What makes a better antibody Fv against YlbF

The target is the cell fate regulator YlbF (YheA/YmcA/DUF963 family) from Anaerobranca: MNIYDKAYELAKSLKELPEYKEYQRLAEIIKKDSNTLEILLDFRKKNYEIQKMQLAGKTVDPKKIEEGKKLYEIIKLNKYANDFLAMEYRLGKIILDLQRILGESIKMEFPVEDITH

The starting Fv, with its heavy chain (HC) and light chain (LC) each numbered sequentially: VH: QVQLQQSGPGLVKPSQTLSLTCGISGDLSHTRYAEWNWLRQSPSRGLEWLGRTYMSSSGKNDYAVSMKSRITINPDTSRNQFSLQLNSVTPEDTAVYYCARNGEGSSISSRDLIEVWGRGTLVTVSS VL: QSVLTQPPSASGTPGQRVTISCSGSSSYFWLMMVNWYQQVPGKPPKLLIYYDNERPSGVSDRFSGSKSGTSASLAISGLQSEDEADYYCEAVDQYTQKPVFGGGTKLTVL

The two are predicted to dock like this:
Amino acid sequence: MNIYDKAYELAKSLKELPEYKEYQRLAEIIKKDSNTLEILLDFRKKNYEIQKMQLAGKTVDPKKIEEGKKLYEIIKLNKYANDFLAMEYRLGKIILDLQRILGESIKMEFPVEDITH
Amino acid sequence: QVQLQQSGPGLVKPSQTLSLTCGISGDLSHTRYAEWNWLRQSPSRGLEWLGRTYMSSSGKNDYAVSMKSRITINPDTSRNQFSLQLNSVTPEDTAVYYCARNGEGSSISSRDLIEVWGRGTLVTVSS
Amino acid sequence: QSVLTQPPSASGTPGQRVTISCSGSSSYFWLMMVNWYQQVPGKPPKLLIYYDNERPSGVSDRFSGSKSGTSASLAISGLQSEDEADYYCEAVDQYTQKPVFGGGTKLTVL
Repeated sequence: MNIYDKAYELAKSLKELPEYKEYQRLAEIIKKDSNTLEILLDFRKKNYEIQKMQLAGKTVDPKKIEEGKKLYEIIKLNKYANDFLAMEYRLGKIILDLQRILGESIKMEFPVEDITH
Repeated sequence: QVQLQQSGPGLVKPSQTLSLTCGISGDLSHTRYAEWNWLRQSPSRGLEWLGRTYMSSSGKNDYAVSMKSRITINPDTSRNQFSLQLNSVTPEDTAVYYCARNGEGSSISSRDLIEVWGRGTLVTVSS
Repeated sequence: QSVLTQPPSASGTPGQRVTISCSGSSSYFWLMMVNWYQQVPGKPPKLLIYYDNERPSGVSDRFSGSKSGTSASLAISGLQSEDEADYYCEAVDQYTQKPVFGGGTKLTVL
């Protein structure tokens, strides 16, 4: 079996995950409620900006942190938005696990000591 | 079901190396997918996460920042076990040490939660 | 680098509702998911609450979790003598993906 057949089998298995099915169901519900969708997109944008700065080792503007906290409190009151973010978090963990497994299984590093001389 | 069996000496002298082993038995089908942790617990500091291994050929592990200079976790996939080595111990390293695994069985939704724990091993660091 | 702070002790009488707090030193606490563990003396910790407010199968609905932007809370309703234990909160640092535990709360049932 070639690697692309296995990749499509993996993709099929990912689509069957309860986390994926719930994520998609919630996305469809939220898309029909423009008010909830707007709040969720604003929260995700703020969240992304904060995480990007943390990964770069930068200090985040306290005003952005406070804005994020306020949006979080609003999101908590909306069950669909809150559940959507929880499923996104769980799926993200699964994707990180898959990336780790692939990266650990394949070594692209060639020994320099054996060749350079 | 996975079971964890801990072994190792319960007394270690200051400046020496603490060494513990955690054996894995039961359902081993997910050994390479799981996260295998070491933790410890003392009255003064409560529960502390020390590090984890992925039981992988790359040997990449994660360690707590406070322990990074002294800790090594060694997976041994051929024996279905993983060990803890903590160098240069002091009496402050006296604690009950636990090995633990994230999740149980094939449940994907609980894979990042520490659910399976060993019984614990009291290690005393004393002259 | 995140620190989770819990009160060192809590107490209540049978039938009461008790809450145990867990506050994070990180300005980013609202980005973290909080788990709770129960530890009966002489036993290893046992997962009690995960992802802020979810219960594993077999955990009584007397236990509930909640989280705000600055703190998390474990609530125990209908307090029973069997609930006397140590309780730990845990959060995973989203940047490092490493867990951090609170100092623990010893719950006494009077």

All structures and outcomes here are computed predictions, untested by experiment.

1. Is a colleague right that HC Ile108Leu with LC Tyr95Asp binds more poorly than the incumbent, here the starting design? Yes, binding is predicted to be weaker, and the incumbent stays. HC Ile108, in CDR-H3, rests against target Ile94, while LC Tyr95, in CDR-L3, covers target Gln54 and Leu55. The variant cannot be placed reliably, so its contacts are unknown. A short, charged aspartate seems a poor cover for a leucine, but the HC mutation may share the blame.

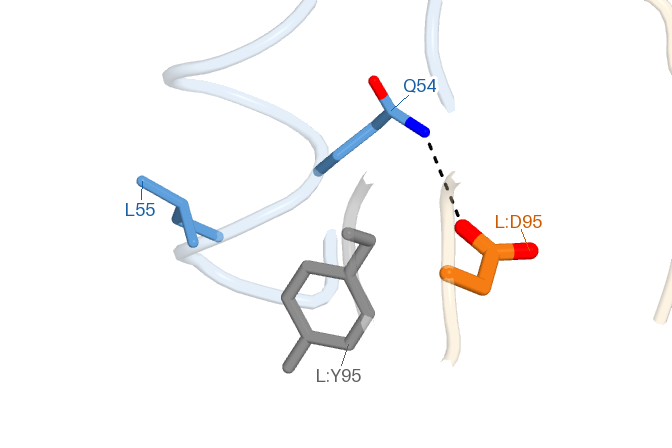
LC Tyr95Asp beside target Gln54 and Leu55, with the old side chain gray, the new one orange and target residues blue. In every panel, a dashed line is a polar contact in that particular model; the discussion ignores those that don't recur across predictions.

2. Do HC Arg111Lys and LC Trp30Phe do anything to binding? Yes, they strengthen it in the prediction, and this variant becomes the incumbent. In CDR-L1, Phe30 gives up the tryptophan's contact with target Ile50 but stays against Phe43, Gly68, Lys69 and Tyr72. A flat ring suits this patch of aromatics and exposed glycine backbone. In CDR-H3, Arg111 formed a salt bridge with target Asp97 but also sat near the like charge of Arg100; Lys111 makes no steady contact here. Elsewhere, HC Glu35 gains a salt bridge to target Lys93, LC Gln97 loses its hydrogen bond to that lysine, and HC Asp112 gains one to target Tyr89. Either mutation could account for the improvement.

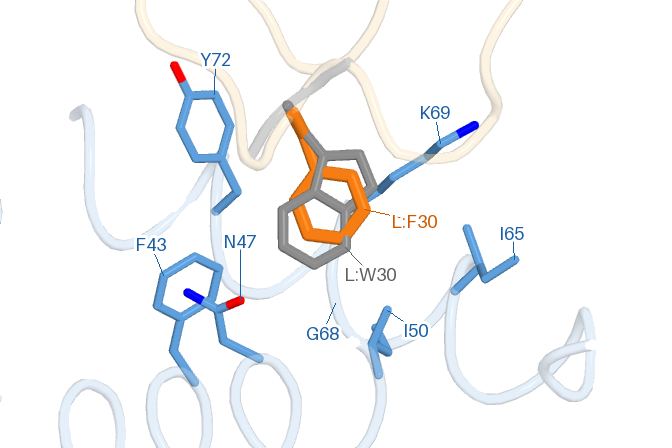
LC Trp30Phe among target Phe43, Ile50, Gly68, Lys69 and Tyr72.

3. Would you expect LC Tyr28Asp with LC Phe30Ala to destabilise the complex? Yes, it is predicted to be far less stable, and neither is kept. Tyr28 lies across target Ile50, Gln54, Val60 and Ile65, next to the patch that Phe30 covers. No dependable arrangement emerges for the variant. Removing both CDR-L1 rings probably uncovers a largely nonpolar surface that aspartate and alanine cannot fill.

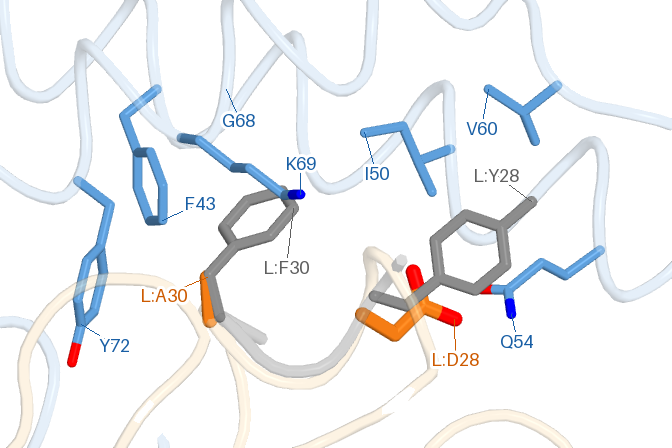
LC Phe30Ala and Tyr28Asp, laid onto the earlier design's pose, near target Phe43, Ile50, Val60 and Tyr72.

4. Could you check whether LC Asp93Gly with LC Gln94Leu gives the target a stronger partner? It does, according to the prediction, and both are carried forward. In CDR-L3, Gln94 only grazed target Gln51 and Tyr89, whereas Leu94 settles against Tyr89, Gly92, Lys93 and Leu96. Asp93 had no lasting contact, and Gly93 just brushes target Tyr89. HC Ser109 gains a hydrogen bond to target Glu19, and LC Tyr95 reaches target Gln51. The hydrogen bond to target Tyr89 from HC Asp112 gives way to a backbone one with LC Val92. Leucine plausibly fills a nonpolar site, though glycine's flexibility may also help the loop fit.

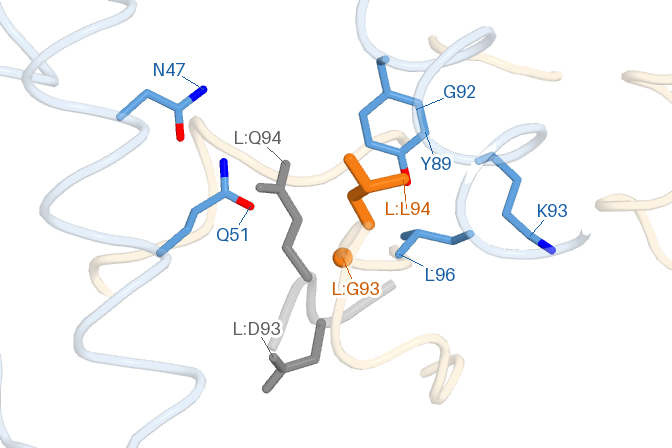
LC Gln94Leu and Asp93Gly near target Tyr89, Gly92, Lys93 and Leu96.

5. Is it true that LC Phe30Val with LC Tyr51Asp binds more poorly than the incumbent? Yes, predicted binding is far weaker, and both are dropped. Phe30 covers the patch around target Phe43, and Tyr51, in CDR-L2, leans on target Tyr89 and Arg90. The variant's position is uncertain. Valine is hydrophobic but probably too short to replace a ring, and aspartate removes nonpolar surface, whatever it might offer the arginine.

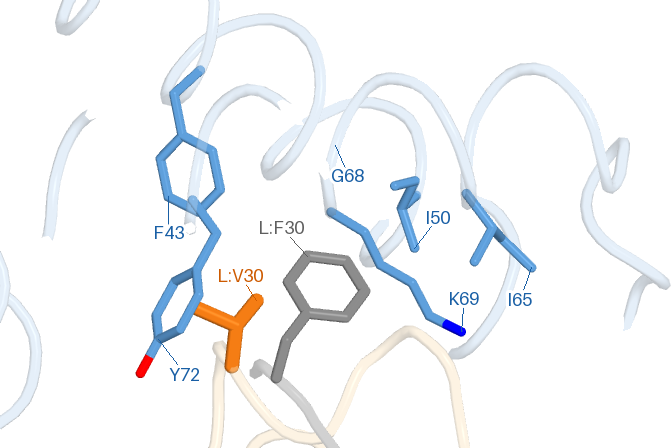
LC Phe30Val, laid onto the earlier design's pose, near target Phe43, Gly68, Lys69 and Tyr72.

6. Does pairing LC Val92Trp with LC Leu94Glu change binding at all? Yes, it weakens modelled binding, so the incumbent stands. Trp92 keeps the backbone hydrogen bond to target Tyr89 and adds no contact for its bulk. Glu94 still touches target Tyr89 and makes a backbone hydrogen bond with Lys93, but loses the leucine's packing against Gly92, Lys93 and Leu96. HC Glu35 and LC Gln97 also let go of target Lys93, while HC Asp112 regains its hydrogen bond to Tyr89. This suggests that LC position 94 needs a nonpolar side chain despite the nearby lysine, although the tryptophan's effect is not separated.

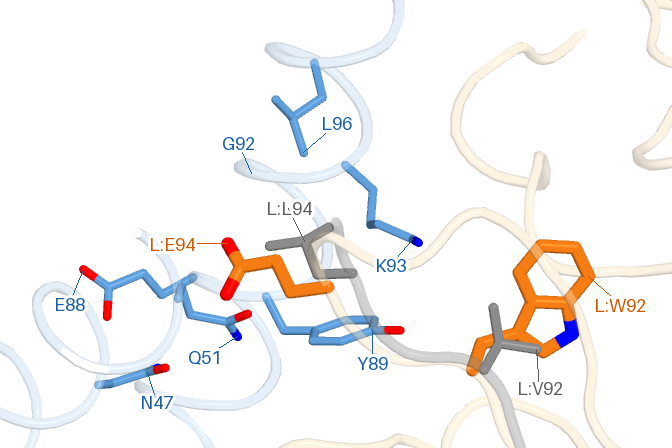
LC Leu94Glu and Val92Trp near target Tyr89, Gly92, Lys93 and Leu96.

7. Should HC Thr31Ile with LC Phe30Gly destabilise the complex? Yes, computed stability falls sharply, and the variant is set aside. HC Thr31, in CDR-H1, has no steady contact to lose, whereas glycine removes the entire LC side chain lying against target Phe43 and Tyr72. The variant has no trustworthy placement to inspect, but the missing ring is the likelier cause.

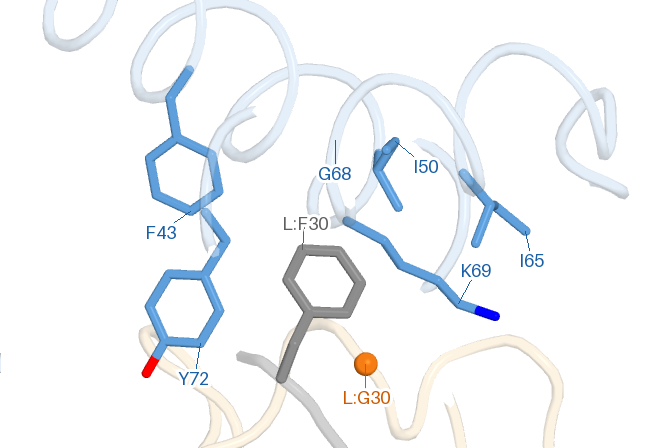
LC Phe30Gly near target Phe43, Gly68, Lys69 and Tyr72.

8. Do LC Phe30Gln and LC Tyr95Ser give the target a stronger partner than the incumbent? No, a far weaker one is predicted, and neither is adopted. Besides the ring at position 30, the binder loses the tyrosine covering target Gln51, Leu55 and Leu96. How the variant would sit is unresolved. Glutamine has reach but is polar, and serine is both polar and small, so each probably leaves hydrophobic surface poorly covered.

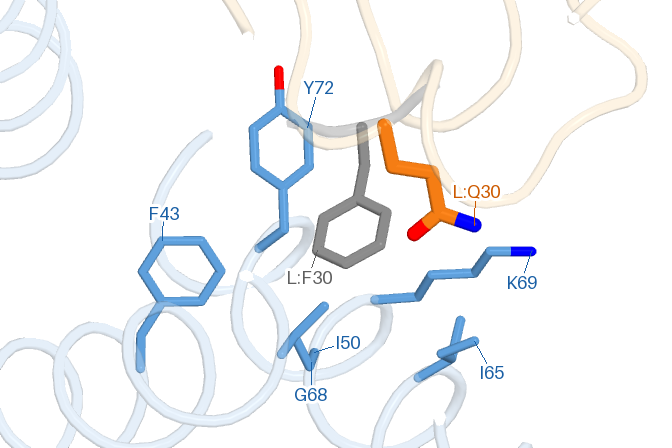
LC Phe30Gln, laid onto the earlier design's pose, near target Phe43, Gly68, Lys69 and Tyr72.

9. A colleague thinks LC Ser27Tyr with LC Leu31Trp binds more poorly than the incumbent; is that so? Yes, by a wide margin in the prediction, and the incumbent remains. In CDR-L1, Ser27 skims target Ile65 and Lys69, while Leu31 rests on target Asn47. The variant finds no convincing fit. One or both larger side chains may crowd a loop already close to the target, so extra aromatic bulk is not automatically useful.

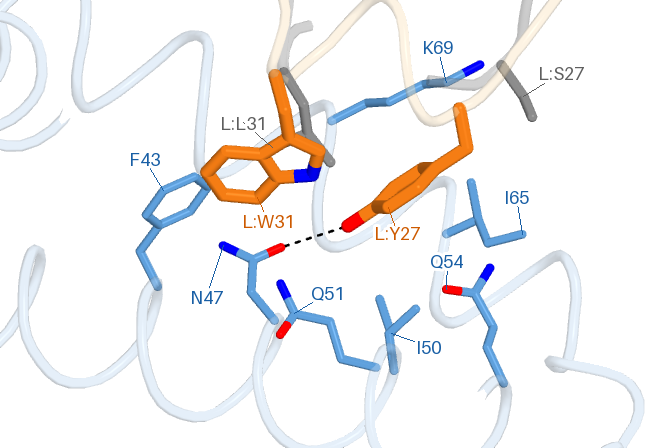
LC Leu31Trp and Ser27Tyr near target Asn47, Gln51, Ile65 and Lys69.

10. Do LC Phe30Ser and LC Asp52Asn have any effect on binding? Yes, they greatly weaken predicted binding and are discarded. Serine replaces the ring against target Phe43 and Tyr72, while asparagine removes a CDR-L2 charge in slight contact with target Lys76. The new contacts cannot be read with confidence. Every nonaromatic replacement of Phe30 has come with a second mutation, but their shared collapse points to the ring as an anchor.

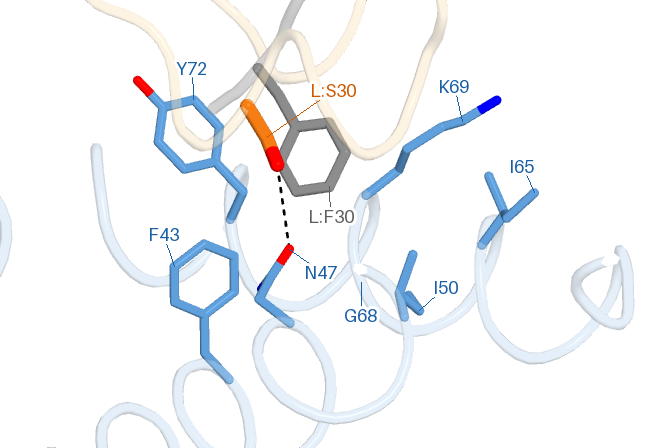
LC Phe30Ser near target Phe43, Gly68, Lys69 and Tyr72.

11. Would you expect LC Tyr95Leu to destabilise the complex? No, predicted stability is about the same, and the incumbent keeps its tyrosine. Leu95 holds on to target Gln51 and Leu55 but no longer reaches Leu96, and HC Ser109 loses its hydrogen bond to target Glu19. Because this mutation is made alone, it indicates that the ring is dispensable here. Nonpolar bulk seems sufficient, which fits the poorer results of the variants carrying aspartate or serine.

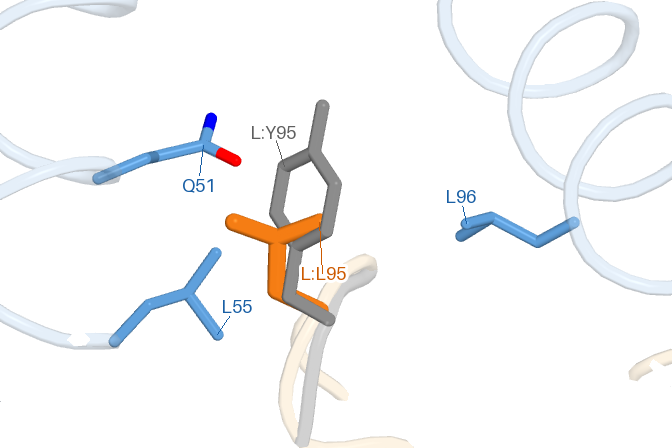
LC Tyr95Leu beside target Gln51, Leu55 and Leu96.

12. Could you check whether HC Leu113Ala gives the target a stronger partner? Yes, it is predicted to, and the variant becomes the incumbent. Neither leucine nor alanine at this CDR-H3 position touches the target steadily, so direct contacts do not explain the gain. Its neighbour HC Asp112 trades packing against target Lys93 for a hydrogen bond to Tyr89. LC Gln97 gains a hydrogen bond to target Lys93, and framework residue LC Lys67 gains a backbone one with target Lys76. The smaller side chain may let the loops settle differently.

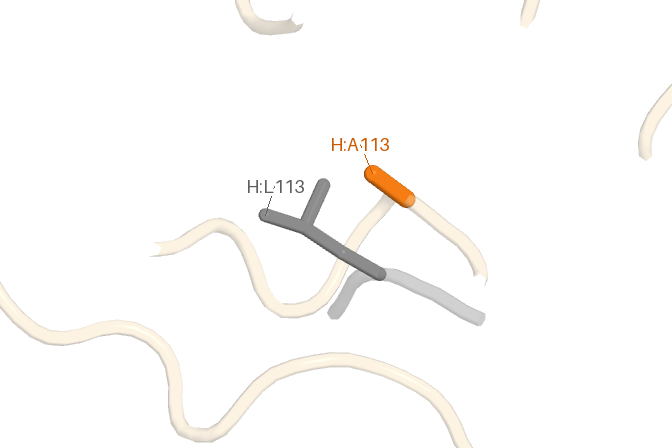
HC Leu113Ala, with no target residue close enough to be drawn.

13. Is a colleague right that LC Tyr51Met with LC Glu54Tyr binds more poorly than the incumbent? No, modelled binding is stronger, and both are retained. In CDR-L2, flexible Met51 preserves the contacts with target Tyr89 and Arg90 and adds Ala86. Tyr54 gives up the glutamate's salt bridge to target Arg90, instead covering Ala86 and hydrogen bonding to Asp83. Hydrogen bonds are lost from HC Ser58 to the backbone of target Glu104, from HC Asp112 to target Tyr89, and between LC Lys67 and target Lys76. Burying the alanine may outweigh these losses, though neither mutation can be credited alone.

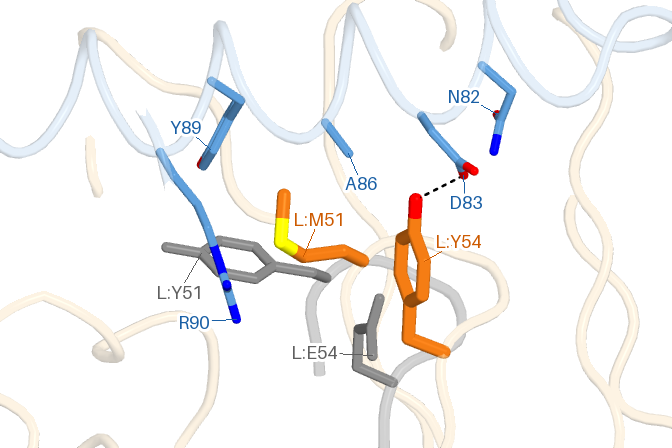
LC Tyr51Met and Glu54Tyr near target Asp83, Ala86, Tyr89 and Arg90.

14. Do HC Lys60His and LC Asn53His do anything to binding? Not really: the predicted effect is neutral, so the incumbent stays. In CDR-H2, Lys60 only brushed target Glu104, while His60 lies against both Arg100 and Glu104. In CDR-L2, Asn53 grazed target Asn82, while His53 hydrogen bonds to Asp83. LC Lys67 loses a hydrogen bond to target Tyr72. The new polar contacts may merely replace interactions with water, or be offset by that loss.

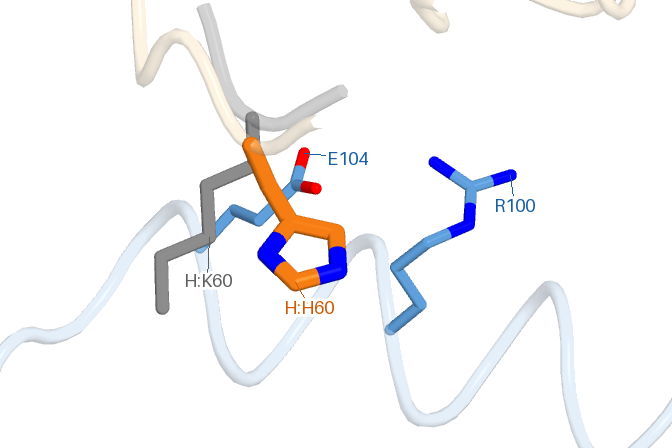
HC Lys60His beside target Arg100 and Glu104.

The best design overall is variant 13, with a confidently modelled interface and far better predicted binding than the start. It carries HC Arg111Lys and Leu113Ala, together with LC Trp30Phe, Tyr51Met, Glu54Tyr, Asp93Gly and Gln94Leu.

Its sequence is: VH: QVQLQQSGPGLVKPSQTLSLTCGISGDLSHTRYAEWNWLRQSPSRGLEWLGRTYMSSSGKNDYAVSMKSRITINPDTSRNQFSLQLNSVTPEDTAVYYCARNGEGSSISSKDAIEVWGRGTLVTVSS VL: QSVLTQPPSASGTPGQRVTISCSGSSSYFFLMMVNWYQQVPGKPPKLLIYMDNYRPSGVSDRFSGSKSGTSASLAISGLQSEDEADYYCEAVGLYTQKPVFGGGTKLTVL

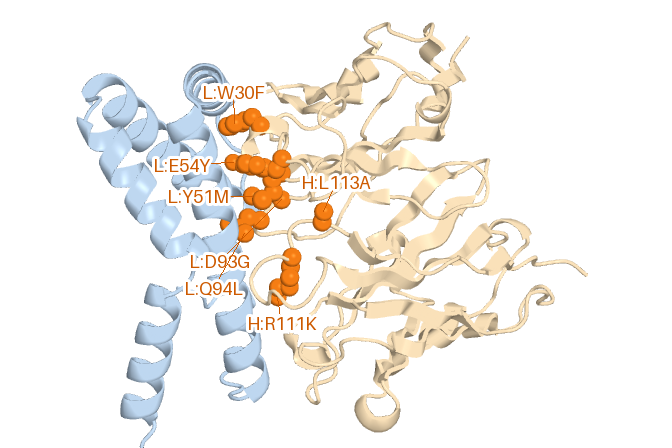
The whole final complex, with the target pale blue, the binder pale orange and side chains that differ from the start as orange spheres.

For this target, the predictions favor nonpolar coverage supplied mainly by the LC. The most consistent preference is an aromatic ring at LC position 30, against target Phe43, Gly68, Lys69 and Tyr72, with LC Tyr28 alongside over target Ile50, Val60 and Ile65. They also favor leucine at LC 94, between target Tyr89 and Leu96, following a glycine at LC 93. Tyrosine or leucine serves at LC 95, over target Leu55, and methionine at LC 51 with tyrosine at LC 54 suits the surface around target Ala86.

Charged partners complete the final model: HC Glu35 meets target Lys93, HC Lys111 now pairs with target Asp97, HC Asp112 meets target Arg90, and LC Asp52 meets target Lys76. Away from direct contact, alanine is preferred to leucine at HC 113. The predictions disfavor small or polar replacements at LC 30 and 95, acidic residues at LC 28, 51 and 94, and enlarging LC 27 and 31 together, though each of these cautions rests on paired mutations.